Reshaping a minibinder against a Porphyromonas cangingivalis esterase

A tryptophan is the landmark of this site on the Porphyromonas cangingivalis esterase. Its broad indole ring belongs to a largely helical surface that mixes aliphatic side chains and a tyrosine with histidines, lysines and aspartates. The binder was a 71-residue miniprotein, mutated stepwise, with each mutant compared against the baseline, meaning the best design so far. Every statement about binding here comes from computation, as does every structure; nothing was measured.

Target sequence: MSPSVSFLVVIMKKILYIHGYNSSSESRTAQVLLAHLGEGFELIHPTFSNDPEEAIPMARRIIREEGVDMVVATSLGGFVALSLRGIPKFVINPSVAPHLTLPNNGYDGDLSGFKRLSKVIWDDIDEAERTNTTGLFGLNDELFSYRDIFSTHYAHVIETEDSHHVLDETITDIVIPHIHSYFGK

Starting binder: GKTIDDLMEILEEYLKDHGSSTSDFIEIVLEVQHRGLDIDEVVEFVEEILEDNPDISPDELIEKLEEYIDQ

Modelled complex:
Amino acid sequence: MSPSVSFLVVIMKKILYIHGYNSSSESRTAQVLLAHLGEGFELIHPTFSNDPEEAIPMARRIIREEGVDMVVATSLGGFVALSLRGIPKFVINPSVAPHLTLPNNGYDGDLSGFKRLSKVIWDDIDEAERTNTTGLFGLNDELFSYRDIFSTHYAHVIETEDSHHVLDETITDIVIPHIHSYFGK
Amino acid sequence: GKTIDDLMEILEEYLKDHGSSTSDFIEIVLEVQHRGLDIDEVVEFVEEILEDNPDISPDELIEKLEEYIDQ
Repeated sequence: MSPSVSFLVVIMKKILYIHGYNSSSESRTAQVLLAHLGEGFELIHPTFSNDPEEAIPMARRIIREEGVDMVVATSLGGFVALSLRGIPKFVINPSVAPHLTLPNNGYDGDLSGFKRLSKVIWDDIDEAERTNTTGLFGLNDELFSYRDIFSTHYAHVIETEDSHHVLDETITDIVIPHIHSYFGK
Repeated sequence: GKTIDDLMEILEEYLKDHGSSTSDFIEIVLEVQHRGLDIDEVVEFVEEILEDNPDISPDELIEKLEEYIDQ
């Protein structure tokens, strides 16, 4: 080790972002998170398949291999996030019944995986899972709102005046401060 | 007016004595919401069934709700 190098141990918190239907690693929400998360945080924001049979194992693998500390997710990504256990989650306008709503968005593939998983995501929600999950719901969401059913299973609900695609200000003024506060920063 | 929370409370109370998981009814509740059905009418329908047959099985209640939704 070079004697002129000073090691500062930086404890990075790793945030996995899971985007919505037909989006990618380049989503607007990912870009806002990248720009504003700040020091001490790393954002992991890969492109996920629309197919939950692929997205869920991929998310689990990334969480394990990268040491992810929290998941942030939107819409269909929220469906993926709500199938995860043992990790804190912040879900924004989450879809809990994509087999009912994706056809309205032009999805013409197999819905059987979504239908099966829409039953399973409610299993095994213990007190830790219930209290470490937060849902943010736009009161003007034009696609769907599952705020009520979410609140019967999870402890923390935030309501905003957003539509389905939340404003950048919702991310910077609510989501990011929540992440910072959760980790004591 | 009645809400999805009210419907869930009625179903949860019924299930305390029938040993079934609320997850079996979550799909029905989501379908009610998706179709925009009148929640007051759905609650009334469930309450009338339970008043008439308090010992109705979860499978039979699900069947009646599915028939209601498909009208």

In the starting model, the binder's second helix laid I26 against the target's W122 and I149, and L30 against A97 and Y146. Along the same helix, E27 formed a salt bridge with target K119, Q33 hydrogen-bonded to the backbone of S145, and H34 rested on L100. From the binder's first helix, I4 and D5 met target D148, while M8 reached I149.

I26Y, in the second helix, was predicted to diminish binding. The isoleucine had sat between the target's W122 and I149, and with tyrosine there the binder could not be placed reliably. A rigid ring tipped with a hydroxyl may have been a poor fit for that nonpolar space.

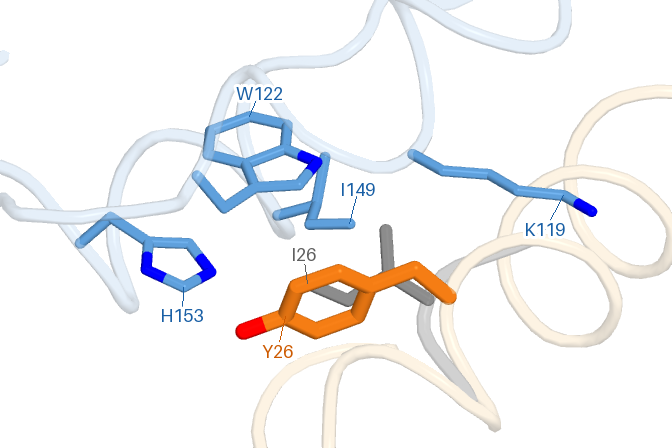
I26Y near target K119, W122, I149 and H153, with the old side chain in gray, the new one in orange and target residues in blue. In every panel, a dashed line is a polar contact in that particular model; the text goes by what most predictions agree on, which may be fewer bonds.

Together, I4F and E27K were also predicted to diminish binding. The contact of I4 with target D148 and the salt bridge from E27 to K119 gave way to an uncertain binding arrangement. A lysine facing a lysine could be repulsive, and phenylalanine could crowd the first helix, but the pair did not separate these possibilities.

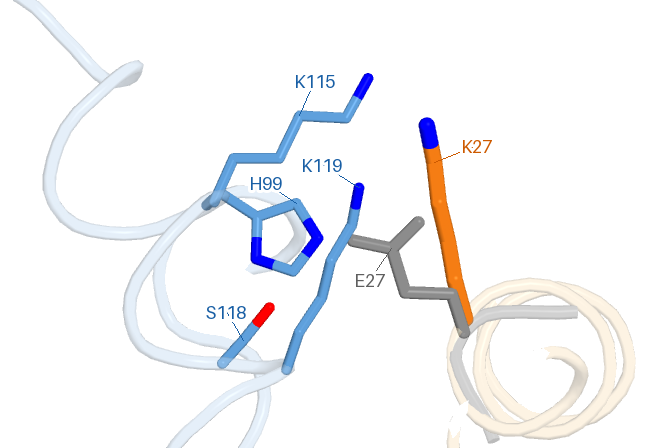
E27K, with the mutant laid onto the earlier design's pose, near target H99, K115, S118 and K119.

With I4R alone, predicted binding diminished. Arginine might seem a natural partner for the target's D148, which the isoleucine had leaned against, yet no dependable model of the complex emerged. I suspect that the position needed a compact side chain more than a complementary charge.

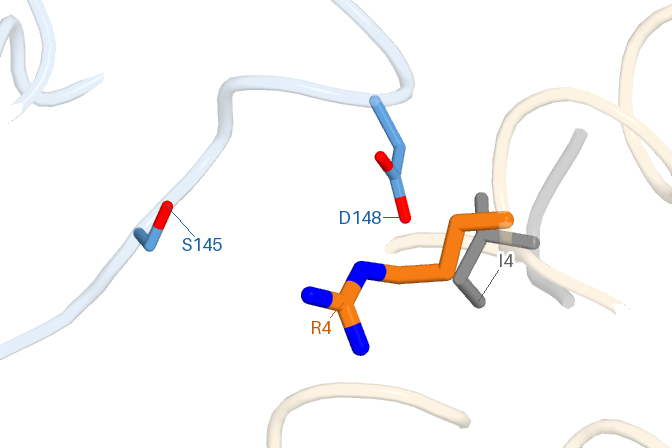
I4R near target S145 and D148.

The pair I4T and Q33I left predicted binding about the same, and neither was kept. Threonine, branched like isoleucine, stayed against target D148. I33 still touched Y146 but could not make the glutamine's hydrogen bond to the S145 backbone. Meanwhile, the binder's E27 traded its K119 salt bridge for a hydrogen bond to H99, so losses and gains may have balanced.

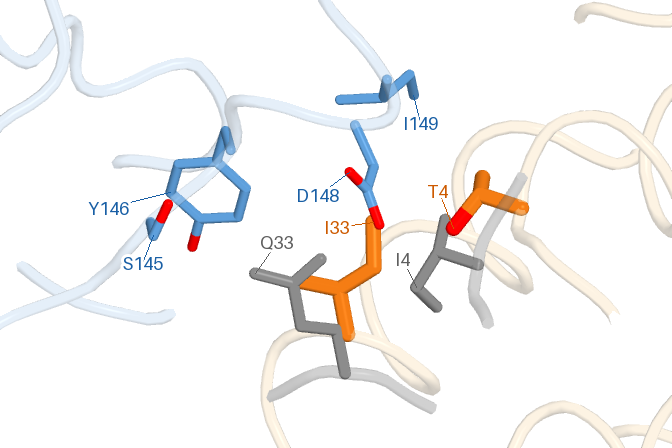
Q33I and I4T near target S145, Y146, D148 and I149.

E27D made no appreciable difference to predicted binding and was set aside. The shorter acid remained against target K119 but hydrogen-bonded to H99 in place of the salt bridge. Elsewhere, binder S23 gained a hydrogen bond to D123, and D5 eased off D148. Either acid apparently could find a partner in this basic patch.

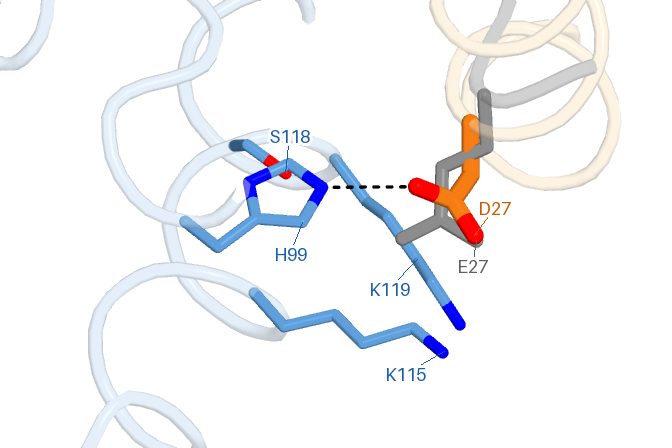
E27D near target H99, K115, S118 and K119.

S23M, early in the second helix, was predicted to diminish binding. The serine had only grazed the target's D123, and the methionine mutant had no well-defined placement. A greasy side chain beside a carboxylate may have been unwelcome, although so slight an original contact explained little.

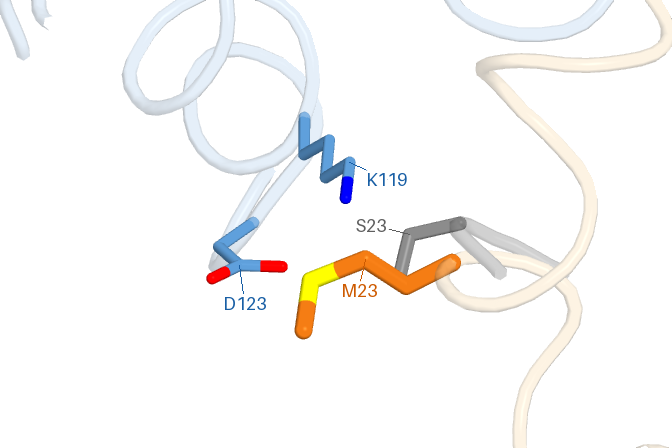
S23M near target K119 and D123.

Combining I4V with S23E left predicted binding essentially unchanged, so the starting design remained the baseline. Valine kept the contact with target D148 and also reached I149, consistent with a compact residue suiting position 4. E23 brought a negative charge close to D123 without an obvious net cost, which made length alone an unlikely explanation for the methionine result.

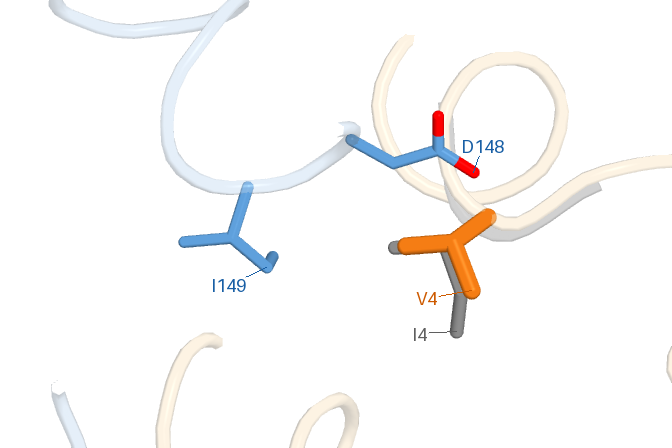
I4V near target D148 and I149.

S23G with I26M was predicted to boost binding, and this mutant became the baseline. M26 kept hold of the target's W122 and reached H153, where isoleucine had touched I149, while G23 brushed K119 instead of D123. The binder's D24 took over the K119 salt bridge from E27, which hydrogen-bonded to H99; D5 and Q33 drew away from D148 and Y146, respectively. A flexible methionine could plausibly fit against both rings, and glycine may have let the helix settle differently, but the credit belonged to the pair.

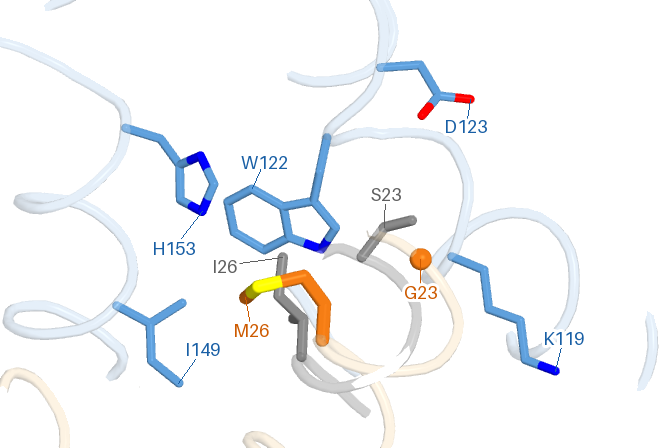
I26M and S23G near target K119, W122, D123, I149 and H153.

In the first helix, D5K was predicted to boost binding and was carried forward. The aspartate had hovered at the edge of the target's D148, S151 and T152. Lysine lay against D148 and T152 and hydrogen-bonded to S151, while binder I4 gained contact with I149 and L30 lost it. Longer reach and the removal of an acid near D148 probably outweighed the lysine's closeness to positively charged R147.

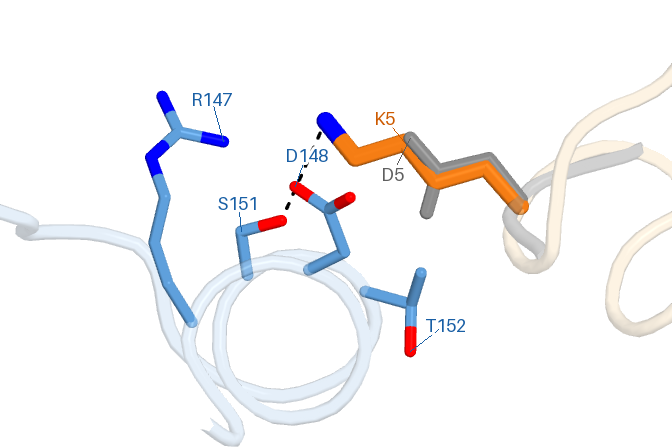
D5K near target R147, D148, S151 and T152.

Predicted binding held steady with D24E, which was not adopted. Glutamate preserved the salt bridge to target K119 and added some contact with that side chain. The charge pair was already in place, and the extra methylene seemed to add little.

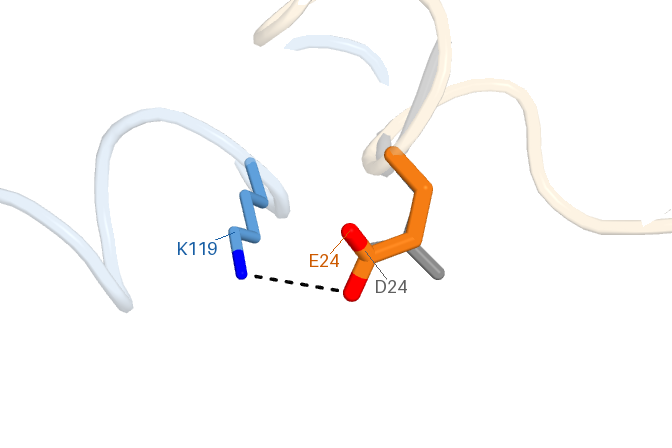
D24E near target K119.

E31Q, farther along the second helix, was predicted to boost binding and joined the baseline. Both glutamate and glutamine merely skimmed the target's L100, and the only other change was the loss of a hydrogen bond between binder E27 and target S118. The contacts did not explain the gain, though removing a charge from a very acidic binder may have helped.

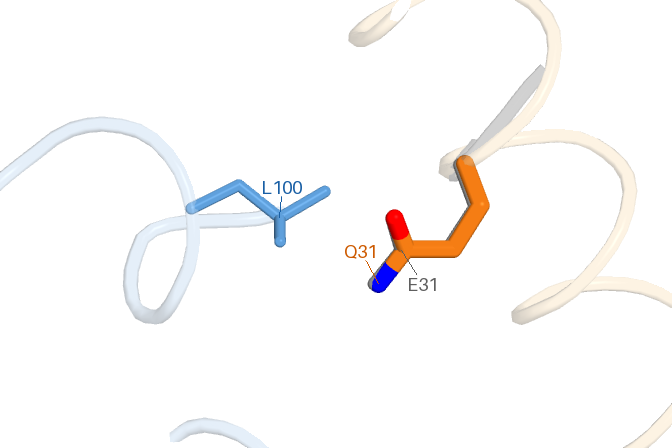
E31Q near target L100.

When M8A and T22D were introduced together, they were predicted to boost binding, and both were retained. M8 had spread across the target's I149, T152 and H153, whereas alanine touched only T152. T22 had been at the fringe of W122 and D123, whereas aspartate hydrogen-bonded to H153. The binder's L30 and Q33 also closed onto I149. Trimming the methionine may have made room for the second helix, but its effect could not be separated from that of the new hydrogen bond.

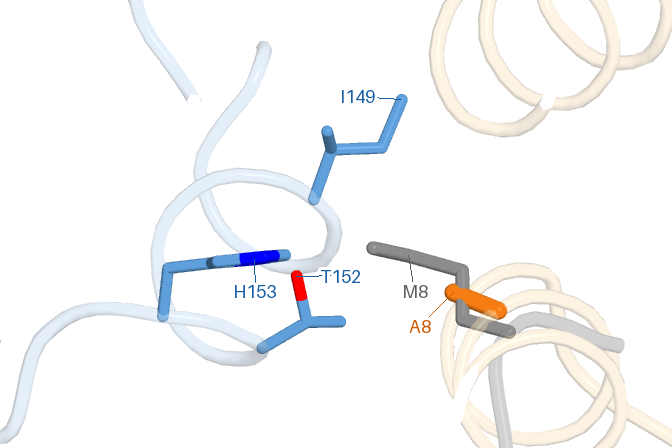
M8A near target I149, T152 and H153.

S21K, in the loop between the first two helices, was predicted to be about neutral for binding and was dropped. Serine had made only glancing contact with target D123, and lysine found no lasting partner at all. An opposite charge in the neighborhood was evidently not enough to form a salt bridge.

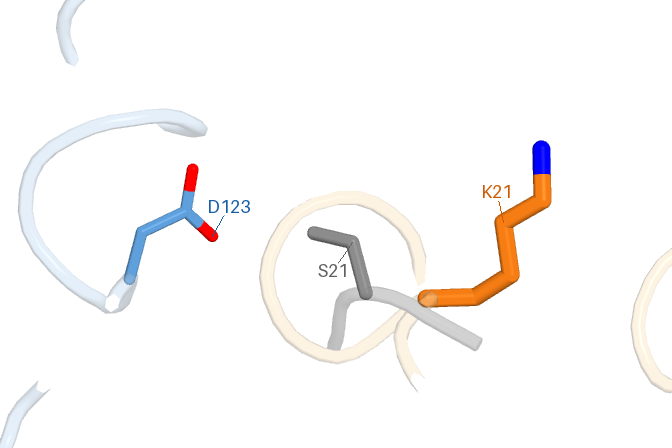
S21K near target D123.

A predicted boost in binding came with E12L, which entered the baseline. This first-helix glutamate had hydrogen-bonded to the target's H153; leucine lay against the histidine instead, and binder K5 lost contact with T152. Histidine offers a ring face as well as polar nitrogens. With binder D22 already supplying a hydrogen bond, nonpolar cover may have been worth more than another carboxylate.

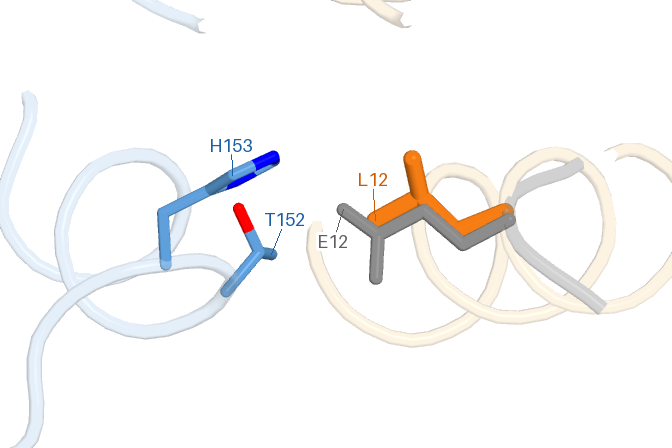
E12L near target T152 and H153.

M26S with H34M was predicted to diminish binding sharply. Serine still touched the target's W122 but no longer reached H153, while M34 rested on L100 as the histidine had. The first helix's contacts shifted too: I4 moved from I149 to D148, and K5 left S151 for T152 and the vicinity of R147. Losing the long nonpolar side chain at 26 seemed the likelier cause, although H34M was never tested alone.

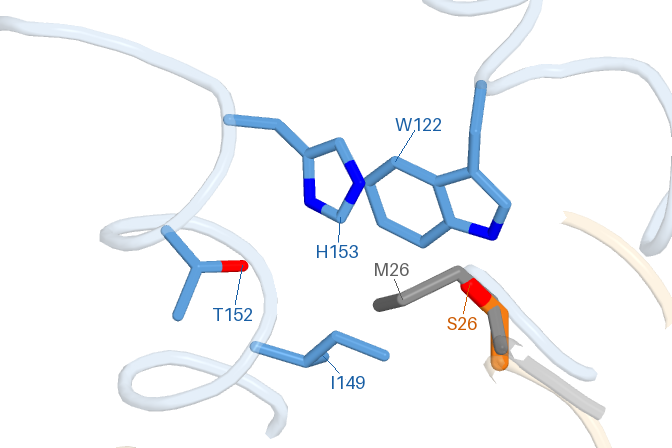
M26S near target W122, I149, T152 and H153.

Predicted binding also diminished greatly with V29F, in the second helix. Valine had fitted against the target's I149, but the larger phenylalanine hardly reached it. Binder K5 lost its hold on S151, and a new hydrogen bond from S21 to D123 did not compensate. The ring probably could not occupy the valine's space and disturbed the seating of the helices.

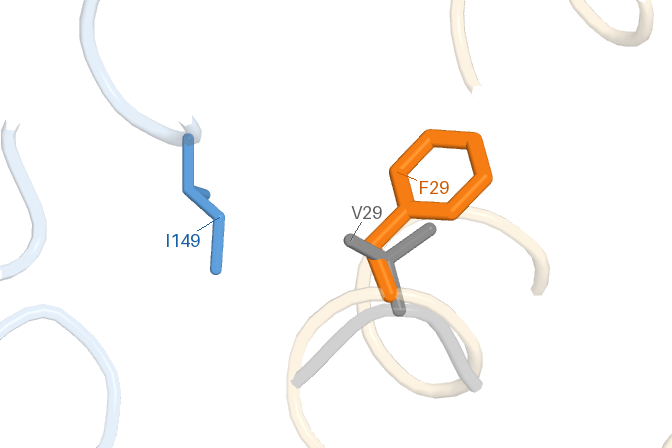
V29F near target I149.

The combination of L30D and H34I was predicted to diminish binding severely. Leucine had spanned the target's A97, Y146 and I149, and aspartate kept only A97. I34 touched Y146 as well as L100, and binder Q33 came off I149. Added contacts from binder I4, S21 and Q31, to D148, D123 and L100 respectively, did not rescue the mutant. Placing a carboxylate on this nonpolar patch was the probable cost, though H34I may have contributed.

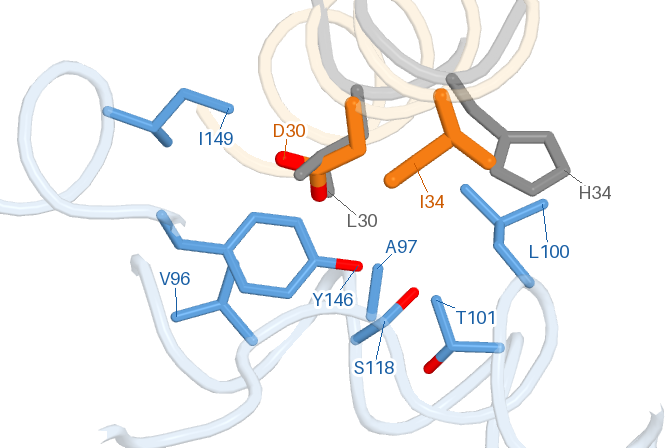
L30D and H34I near target V96, A97, L100, T101, S118, Y146 and I149.

S21K paired with M26V was predicted to diminish binding. K21 again had no steady partner, and valine touched the target's W122 but fell short of H153. Binder K5 and Q33 also loosened from S151 and I149, respectively. Because S21K alone had been neutral on an earlier baseline, the shorter side chain at 26 was the likely cause.

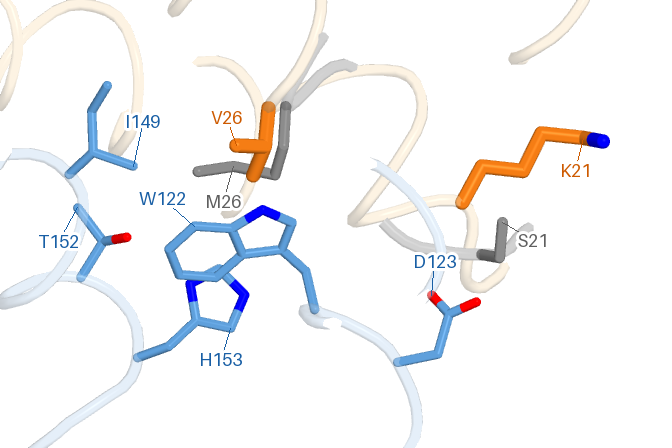
M26V and S21K near target W122, D123, I149, T152 and H153.

The best design overall carried D5K, M8A, E12L, T22D, S23G, I26M and E31Q. It was predicted to bind far better than the starting design, with a confidently modelled interface.

Final binder: GKTIKDLAEILLEYLKDHGSSDGDFMEIVLQVQHRGLDIDEVVEFVEEILEDNPDISPDELIEKLEEYIDQ

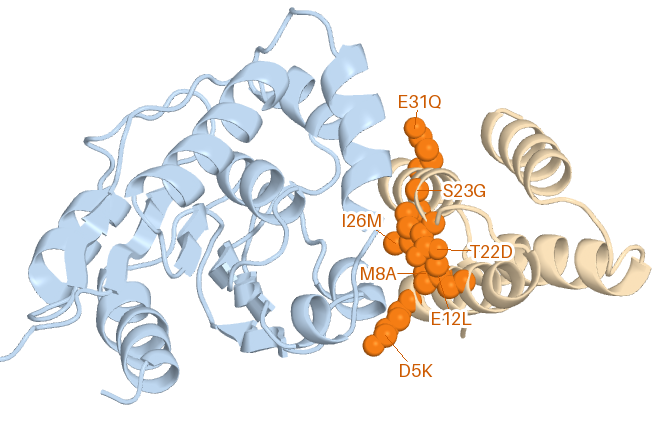
The whole final complex, with the target in pale blue, the binder in pale orange and the side chains that differ from the start as orange spheres.

For this target, the predictions favored a closely fitted nonpolar center on the binder's second helix. That meant a long, flexible methionine at 26 reaching the target's W122 and H153, a compact valine at 29 against I149, and a leucine at 30 across A97, Y146 and I149. The first helix was best served by a compact branched residue at 4, lysine at 5 reaching S151, and leucine at 12 against H153. Alanine at 8, aspartate at 22 and glycine at 23 were favored too, each only as part of a pair.

Around that center, the models favored acids at binder positions 24 and 27, facing the target's K119 and H99, with either aspartate or glutamate serving. Neutral glutamine was preferred to glutamate at 31, while Q33 and H34 remained against S145 and L100. The predictions argued against aromatic rings at 26 or 29, short side chains at 26, arginine at 4 and methionine at 23. With less certainty, since they came from double mutants, they also argued against phenylalanine at 4, lysine at 27 and an acid at 30.